Interviewer: What is the target, and where is the site?

Designer: It is an S1 motif domain of the Arabidopsis thaliana rRNA biogenesis protein RRP5. The site spans several strands and neighbouring loops. The structures we discuss are predicted, and every effect on binding is computed from them, not measured.

Interviewer: The target sequence is: DMGVQGYVKNTMSKGCFIILSRTVEAKVRLSNLCDTFVKEPEKEFPVGKLVTGRVLNVEPLSKRIEVTLK

The starting antibody Fv, numbered sequentially along each chain, is: VH: EVQLVESGGGLVQPGGSLRLSCAASGFAFGDYVLDWVRQAPGKGLEWVADVILEINLLIYNQRFKGRFTLSVDRSKNTLYLQMNSLRAEDTAVYYCARYSLFDLLFKYWGQGTLVTVSS VL: DIQMTQSPSSLSASVGDRVTITCKASQDIKNAVAWYQQKPGKAPKLLIYSADKLGTGVPSRFSGSGSGTDFTLTISSLQPEDFATYYCQQLRRLPRTFGQGTKVEIK

Predicted structure:
Amino acid sequence: DMGVQGYVKNTMSKGCFIILSRTVEAKVRLSNLCDTFVKEPEKEFPVGKLVTGRVLNVEPLSKRIEVTLK
Amino acid sequence: EVQLVESGGGLVQPGGSLRLSCAASGFAFGDYVLDWVRQAPGKGLEWVADVILEINLLIYNQRFKGRFTLSVDRSKNTLYLQMNSLRAEDTAVYYCARYSLFDLLFKYWGQGTLVTVSS
Amino acid sequence: DIQMTQSPSSLSASVGDRVTITCKASQDIKNAVAWYQQKPGKAPKLLIYSADKLGTGVPSRFSGSGSGTDFTLTISSLQPEDFATYYCQQLRRLPRTFGQGTKVEIK
Repeated sequence: DMGVQGYVKNTMSKGCFIILSRTVEAKVRLSNLCDTFVKEPEKEFPVGKLVTGRVLNVEPLSKRIEVTLK
Repeated sequence: EVQLVESGGGLVQPGGSLRLSCAASGFAFGDYVLDWVRQAPGKGLEWVADVILEINLLIYNQRFKGRFTLSVDRSKNTLYLQMNSLRAEDTAVYYCARYSLFDLLFKYWGQGTLVTVSS
Repeated sequence: DIQMTQSPSSLSASVGDRVTITCKASQDIKNAVAWYQQKPGKAPKLLIYSADKLGTGVPSRFSGSGSGTDFTLTISSLQPEDFATYYCQQLRRLPRTFGQGTKVEIK
């Protein structure tokens, strides 16, 4: 019910965005990418990587779904 | 015309169960968020749960932990709220509402269904 | 959970008065606020979303303002049909929470 699967859309120093469906995206904060510190997020979570996570928050109107990959 | 019609309310004893239905029509069912909001007599509004139909995500207010569950029948465009282990404080009008993740401009509400939990 | 505190709890005003209702969030919620009007025996109706944006079909005498933690709903010239209870709701974080309501009575 809280689990989602998607593909990394882009990755930056603060985290990444993932695609959950054709119209729905989620944000993963840097601290939620992995249980351990991620030095180079772009290399460990490249565009197109399939990831599985859990939803932390849903903010309507901003199209913001926040996910953890931990 | 967008319509949301709640049903299934009634009188139930404490500890009992009840399933509410929200029958939706007039829109592309899978493109929206549906939620349940309740209002105890003479009291304010309390969010119960959402479903984001596009990604089949069910979201619950943890206040109702384990007692309330959502389910969806897409063939009937219907959202259900299964309520178990009911208590007197669950007495309320239960409203179904629809909005999108992008635009509350078109938030629609049903007229509600009354649940009374009493001995 | 983010608490939304409305004030006043109730007020009496005359037709034509300017009415303001405030809502204070216990944490920064940016502009993620909606306001609703509810008349007795009816479902709530959306008035304002994103703190200051008017819902469909809502008269222009309603307006919203604020950001962060402090939000205001204003009715610039109260009409007889505005006699109702008003609620704010924060949509920034789960669980979605409402203020306790403000009942507006016509004097």

The first trial is heavy-chain I55M/L104Q with light-chain L91W. The old residues touch target Leu20 and Val24, Leu61, and Pro60, respectively. Stronger or weaker?

Designer: Predicted to be far weaker. No reliable pose emerges, so contacts cannot tell us which change is responsible.

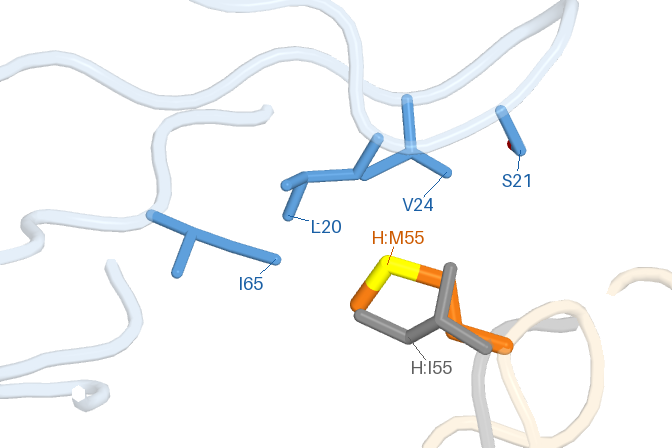
Heavy-chain I55M near target Leu20 and Val24, with the old side chain gray, the new orange and target residues blue. Here and below, any dashes link polar atoms that lie close in one sampled model; the text goes by what most predictions agree on, which may be fewer bonds.

Interviewer: Heavy-chain Phe102 rests against target Lys63. Is binding worse or better with F102M?

Designer: About the same in the prediction, so the start remains our reference, the best design so far. Methionine keeps that contact, suggesting the ring is dispensable.

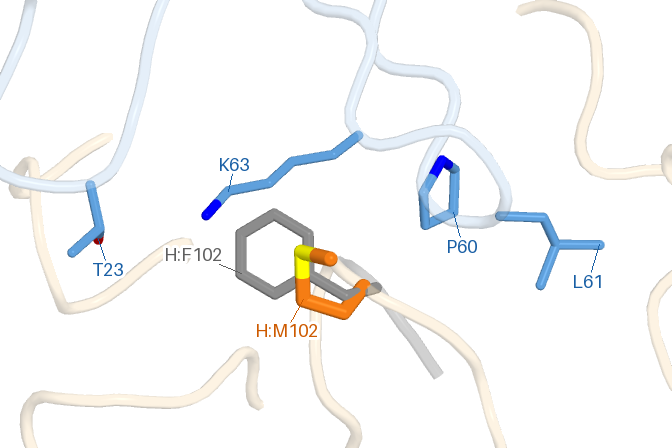
Heavy-chain F102M near target Lys63.

Interviewer: Heavy-chain Leu57 touches target Met2 and Val55, and heavy-chain Asp103 grazes Leu61. Light-chain Arg92 makes a salt bridge to target Glu59 and a backbone hydrogen bond to Asn57. Could heavy-chain L57I/D103I with light-chain R92I boost binding?

Designer: No, predicted binding drops sharply, with no dependable pose. Losing the salt bridge may contribute.

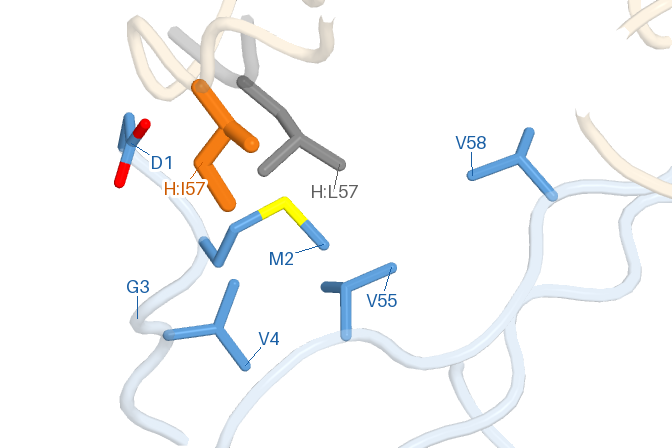
Heavy-chain L57I overlaid on the earlier pose, near target Met2 and Val55.

Interviewer: Light-chain Arg96 hydrogen-bonds to the target's Val58 backbone and lies against Pro60. Your verdict on R96Y?

Designer: A predicted help, and it becomes the reference. Tyrosine keeps both contacts. Its ring probably suits proline better than a flexible, charged side chain does.

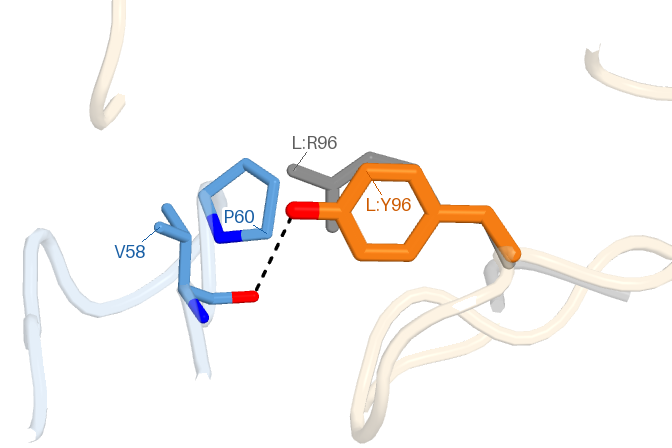
Light-chain R96Y beside target Val58 and Pro60.

Interviewer: Heavy-chain Tyr99 also meets target Pro60, while light-chain Ser50 brushes Leu61. What's the effect of heavy-chain Y99H with light-chain S50Q?

Designer: Negative, as modelled. Glutamine reaches target Leu61, but histidine makes no consistent contact. The loss at Pro60 may outweigh the gain.

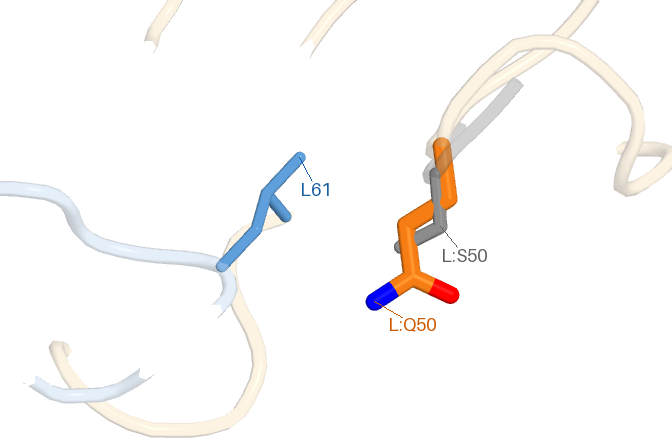
Light-chain S50Q beside target Leu61.

Interviewer: Take heavy-chain L101E with light-chain S50D/Y96H. The leucine and tyrosine touch target Pro60, the tyrosine bonds to Val58, and the serine skims Leu61. Stronger or weaker?

Designer: Far weaker by prediction, with the pose unresolved. Placing carboxylates beside this nonpolar patch could be costly.

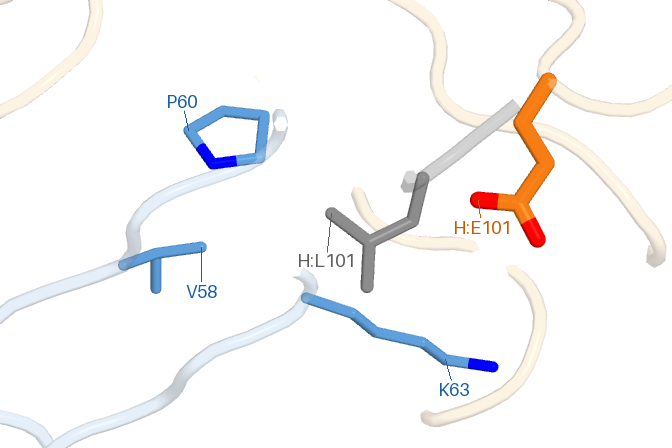
Heavy-chain L101E overlaid on the earlier pose, near target Pro60 and Lys63.

Interviewer: Heavy-chain Leu57 now covers target Met2, Val4 and Val55. Light-chain Ser50 grazes target Leu61, and light-chain Leu94 touches and backbone-bonds to Asn57. Worse or better with heavy-chain L57K and light-chain S50E/L94M?

Designer: Much worse, computationally, and no trustworthy pose results. Burying lysine among hydrophobic residues is one plausible cause.

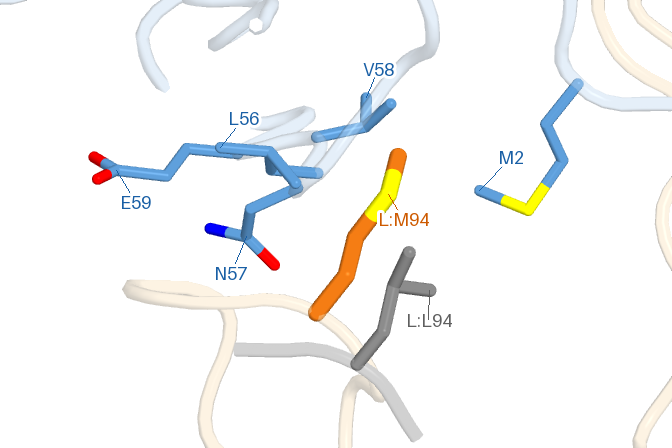
Light-chain L94M overlaid on the earlier pose, near target Asn57.

Interviewer: Could heavy-chain Y99L with light-chain R92L/R93S boost binding? The tyrosine meets target Pro60, the first arginine pairs with Glu59, and the second touches Asn57 near the like-charged Arg29.

Designer: No, expected binding falls steeply. Light-chain Leu92 keeps the backbone bond to target Asn57, but the salt bridge and the tyrosine's packing vanish, and serine hardly reaches Asn57. These losses probably add up.

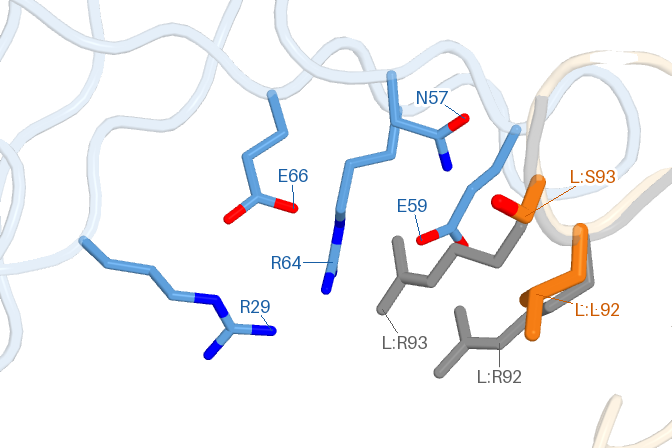
Light-chain R92L/R93S near target Arg29, Asn57 and Glu59.

Interviewer: Your verdict on heavy-chain I55Y/Y99L? The isoleucine sits on target Leu20 and Val24, the tyrosine on Pro60.

Designer: A large predicted hindrance, without a credible pose. Crowding at heavy-chain position 55 or lost proline packing could be responsible.

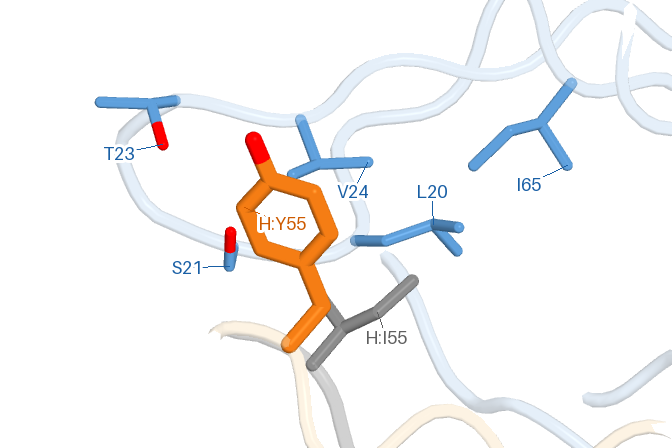
Heavy-chain I55Y near target Leu20 and Val24.

Interviewer: What's the effect of heavy-chain Y99F with light-chain R92K, where the old residues meet target Pro60 and Glu59, respectively?

Designer: Strongly negative in the model, and the pose is uncertain. Ring and charge survive, so the tyrosine hydroxyl, arginine's geometry, or both may matter.

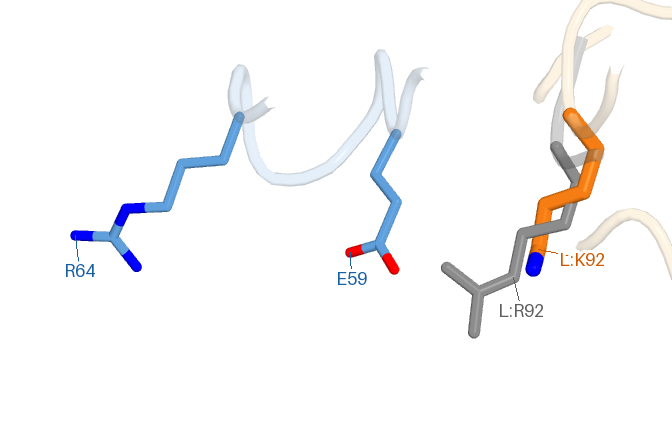
Light-chain R92K near target Glu59 and Arg64.

Interviewer: Heavy-chain Leu58 grazes target Asp1 and Met2, heavy-chain Leu101 touches Pro60, and light-chain Leu94 holds Asn57. Stronger or weaker with heavy-chain L58N/L101V and light-chain L94Y?

Designer: Far weaker, as predicted. Tyrosine adds contacts with target Met2 and Leu56, including a hydrogen bond, but valine scarcely reaches Pro60. The contacts don't readily explain so large a drop.

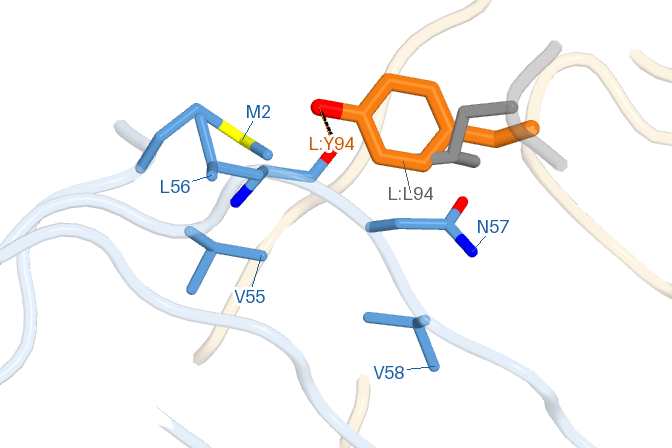
Light-chain L94Y near target Met2, Leu56 and Asn57.

Interviewer: Heavy-chain Ser100 has no consistent target contact, and heavy-chain Leu104 touches target Leu61. Worse or better with S100K/L104I?

Designer: Predicted to be better, and both carry forward. Isoleucine keeps the Leu61 contact, while lysine finds no lasting target partner. Heavy-chain Phe102 gains target Ile65, and heavy-chain Leu101 leaves Pro60. The loop may settle differently, but neither change can be credited alone.

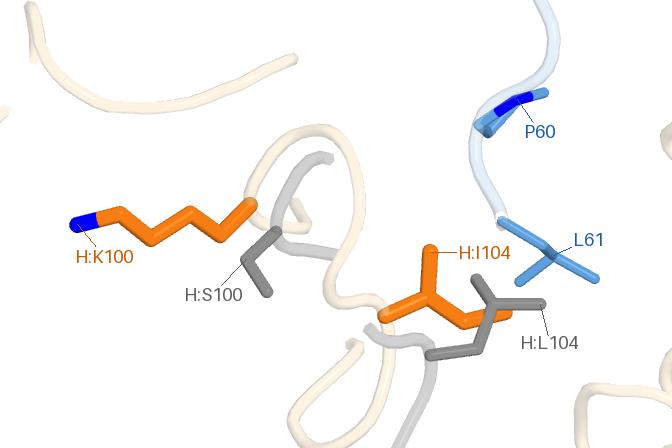
Heavy-chain S100K/L104I near target Pro60 and Leu61.

Interviewer: Heavy-chain Glu54 hydrogen-bonds to target Ser21 and Thr23 and leans on Ser21 and Val24. Could E54D boost binding?

Designer: No, computed binding stays roughly level, and the reference stands. Aspartate loses the packing but keeps the hydrogen bonds, which probably matter more.

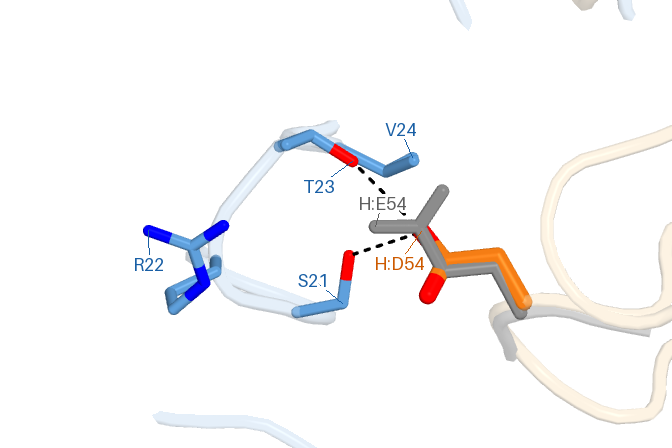
Heavy-chain E54D near target Ser21 and Thr23.

Interviewer: Your verdict on heavy-chain L58M/F102G/L105K? In that chain, Leu58 brushes target Asp1 and Met2, and Leu105 has no regular target partner. The phenylalanine touches target Ser62, Lys63 and Ile65 and bonds backbone to backbone with Pro60.

Designer: A modelled help, and the new reference. Glycine keeps the backbone bond, while methionine and lysine add no contacts. Heavy-chain Leu101 now meets target Pro60 and Lys63, and heavy-chain Glu54 gains a bond to the target's Thr23 backbone. Glycine might let the loop fit better, though its effect isn't isolated.

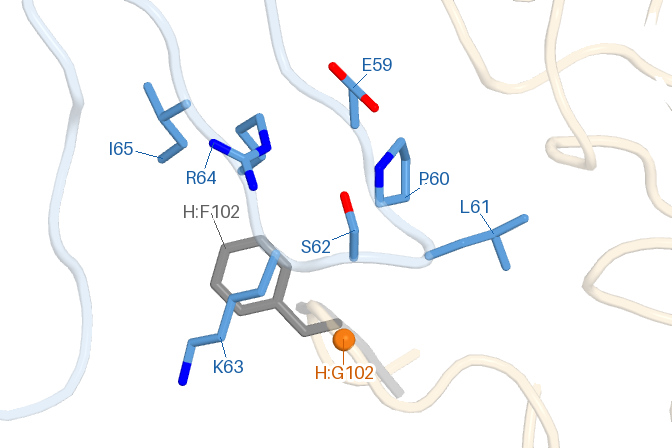
Heavy-chain F102G near target Pro60, Ser62, Lys63 and Ile65.

Interviewer: What's the effect of heavy-chain I52Y/I55N with light-chain V33Y? The first isoleucine touches target Val58, the second Leu20 and Val24, and the valine skims Leu61.

Designer: Negative, by prediction. The tyrosines keep the old contacts, but asparagine shifts to target Ser21, and heavy-chain Ile59 trades target Val58 for Val55. Losing hydrophobic cover over Leu20 and Val24 probably contributes.

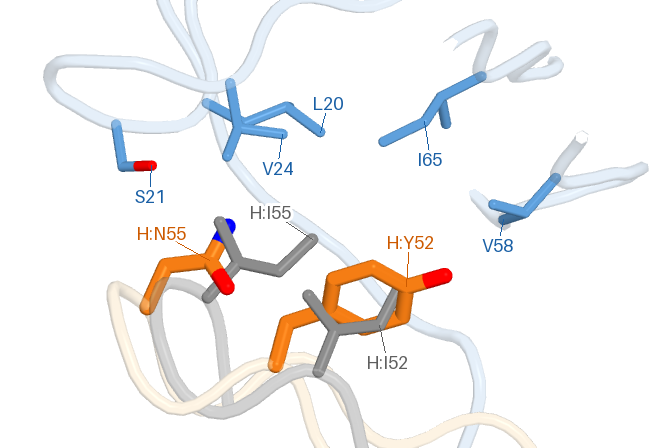
Heavy-chain I52Y/I55N near target Leu20, Ser21, Val24 and Val58.

Interviewer: Heavy-chain Leu101 spans target Pro60 and Lys63. Stronger or weaker with L101T?

Designer: Predicted to be weaker. Threonine keeps only Lys63, and is probably too short and polar to replace leucine here.

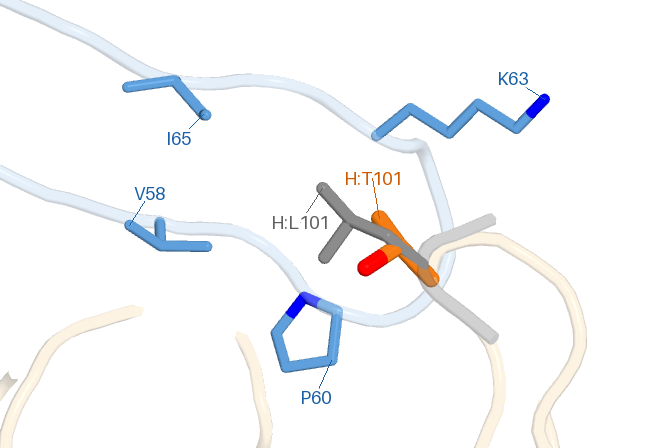
Heavy-chain L101T near target Pro60 and Lys63.

Interviewer: Which design is best overall?

Designer: The one with heavy-chain L58M/S100K/F102G/L104I/L105K and light-chain R96Y. It is predicted to bind far better than the start, with a confidently modelled interface.

Its sequence is: VH: EVQLVESGGGLVQPGGSLRLSCAASGFAFGDYVLDWVRQAPGKGLEWVADVILEINLMIYNQRFKGRFTLSVDRSKNTLYLQMNSLRAEDTAVYYCARYKLGDIKFKYWGQGTLVTVSS VL: DIQMTQSPSSLSASVGDRVTITCKASQDIKNAVAWYQQKPGKAPKLLIYSADKLGTGVPSRFSGSGSGTDFTLTISSLQPEDFATYYCQQLRRLPYTFGQGTKVEIK

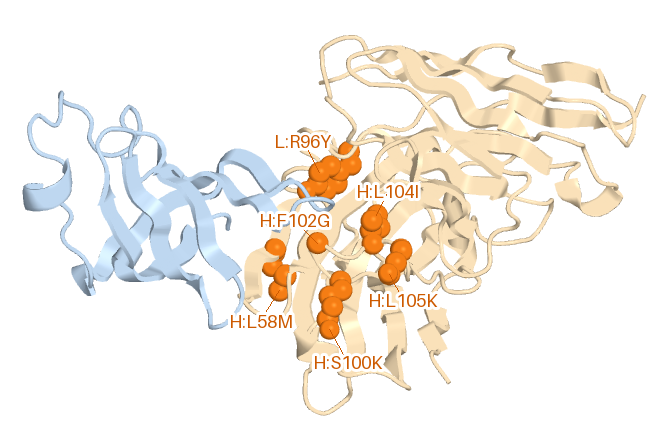
The final complex, with the target pale blue, the binder pale orange and changed side chains as orange spheres.

Interviewer: What does this target want from a binder?

Designer: The predictions favor aromatic and aliphatic cover around target Pro60 and Leu61, from heavy-chain Tyr99, Leu101 and Ile104 and light-chain Tyr49, Leu91 and Tyr96. They also favor aliphatic heavy-chain residues at 52, 55, 57 and 59, against target Met2, Leu20, Val24, Val55 and Val58.

The favored polar anchors are an acid at heavy-chain 54 for target Ser21 and Thr23, light-chain Arg92 for target Glu59, and backbone bonds from light-chain 92 and 94 to target Asn57. Heavy-chain 102 appears to need no side chain.

The predictions discourage replacing heavy-chain Ile55 or Tyr99 or light-chain Arg92, shortening heavy-chain Leu101, and putting charge against the hydrophobic patches. Most of those warnings come from combined changes, so the blame at any one position remains uncertain.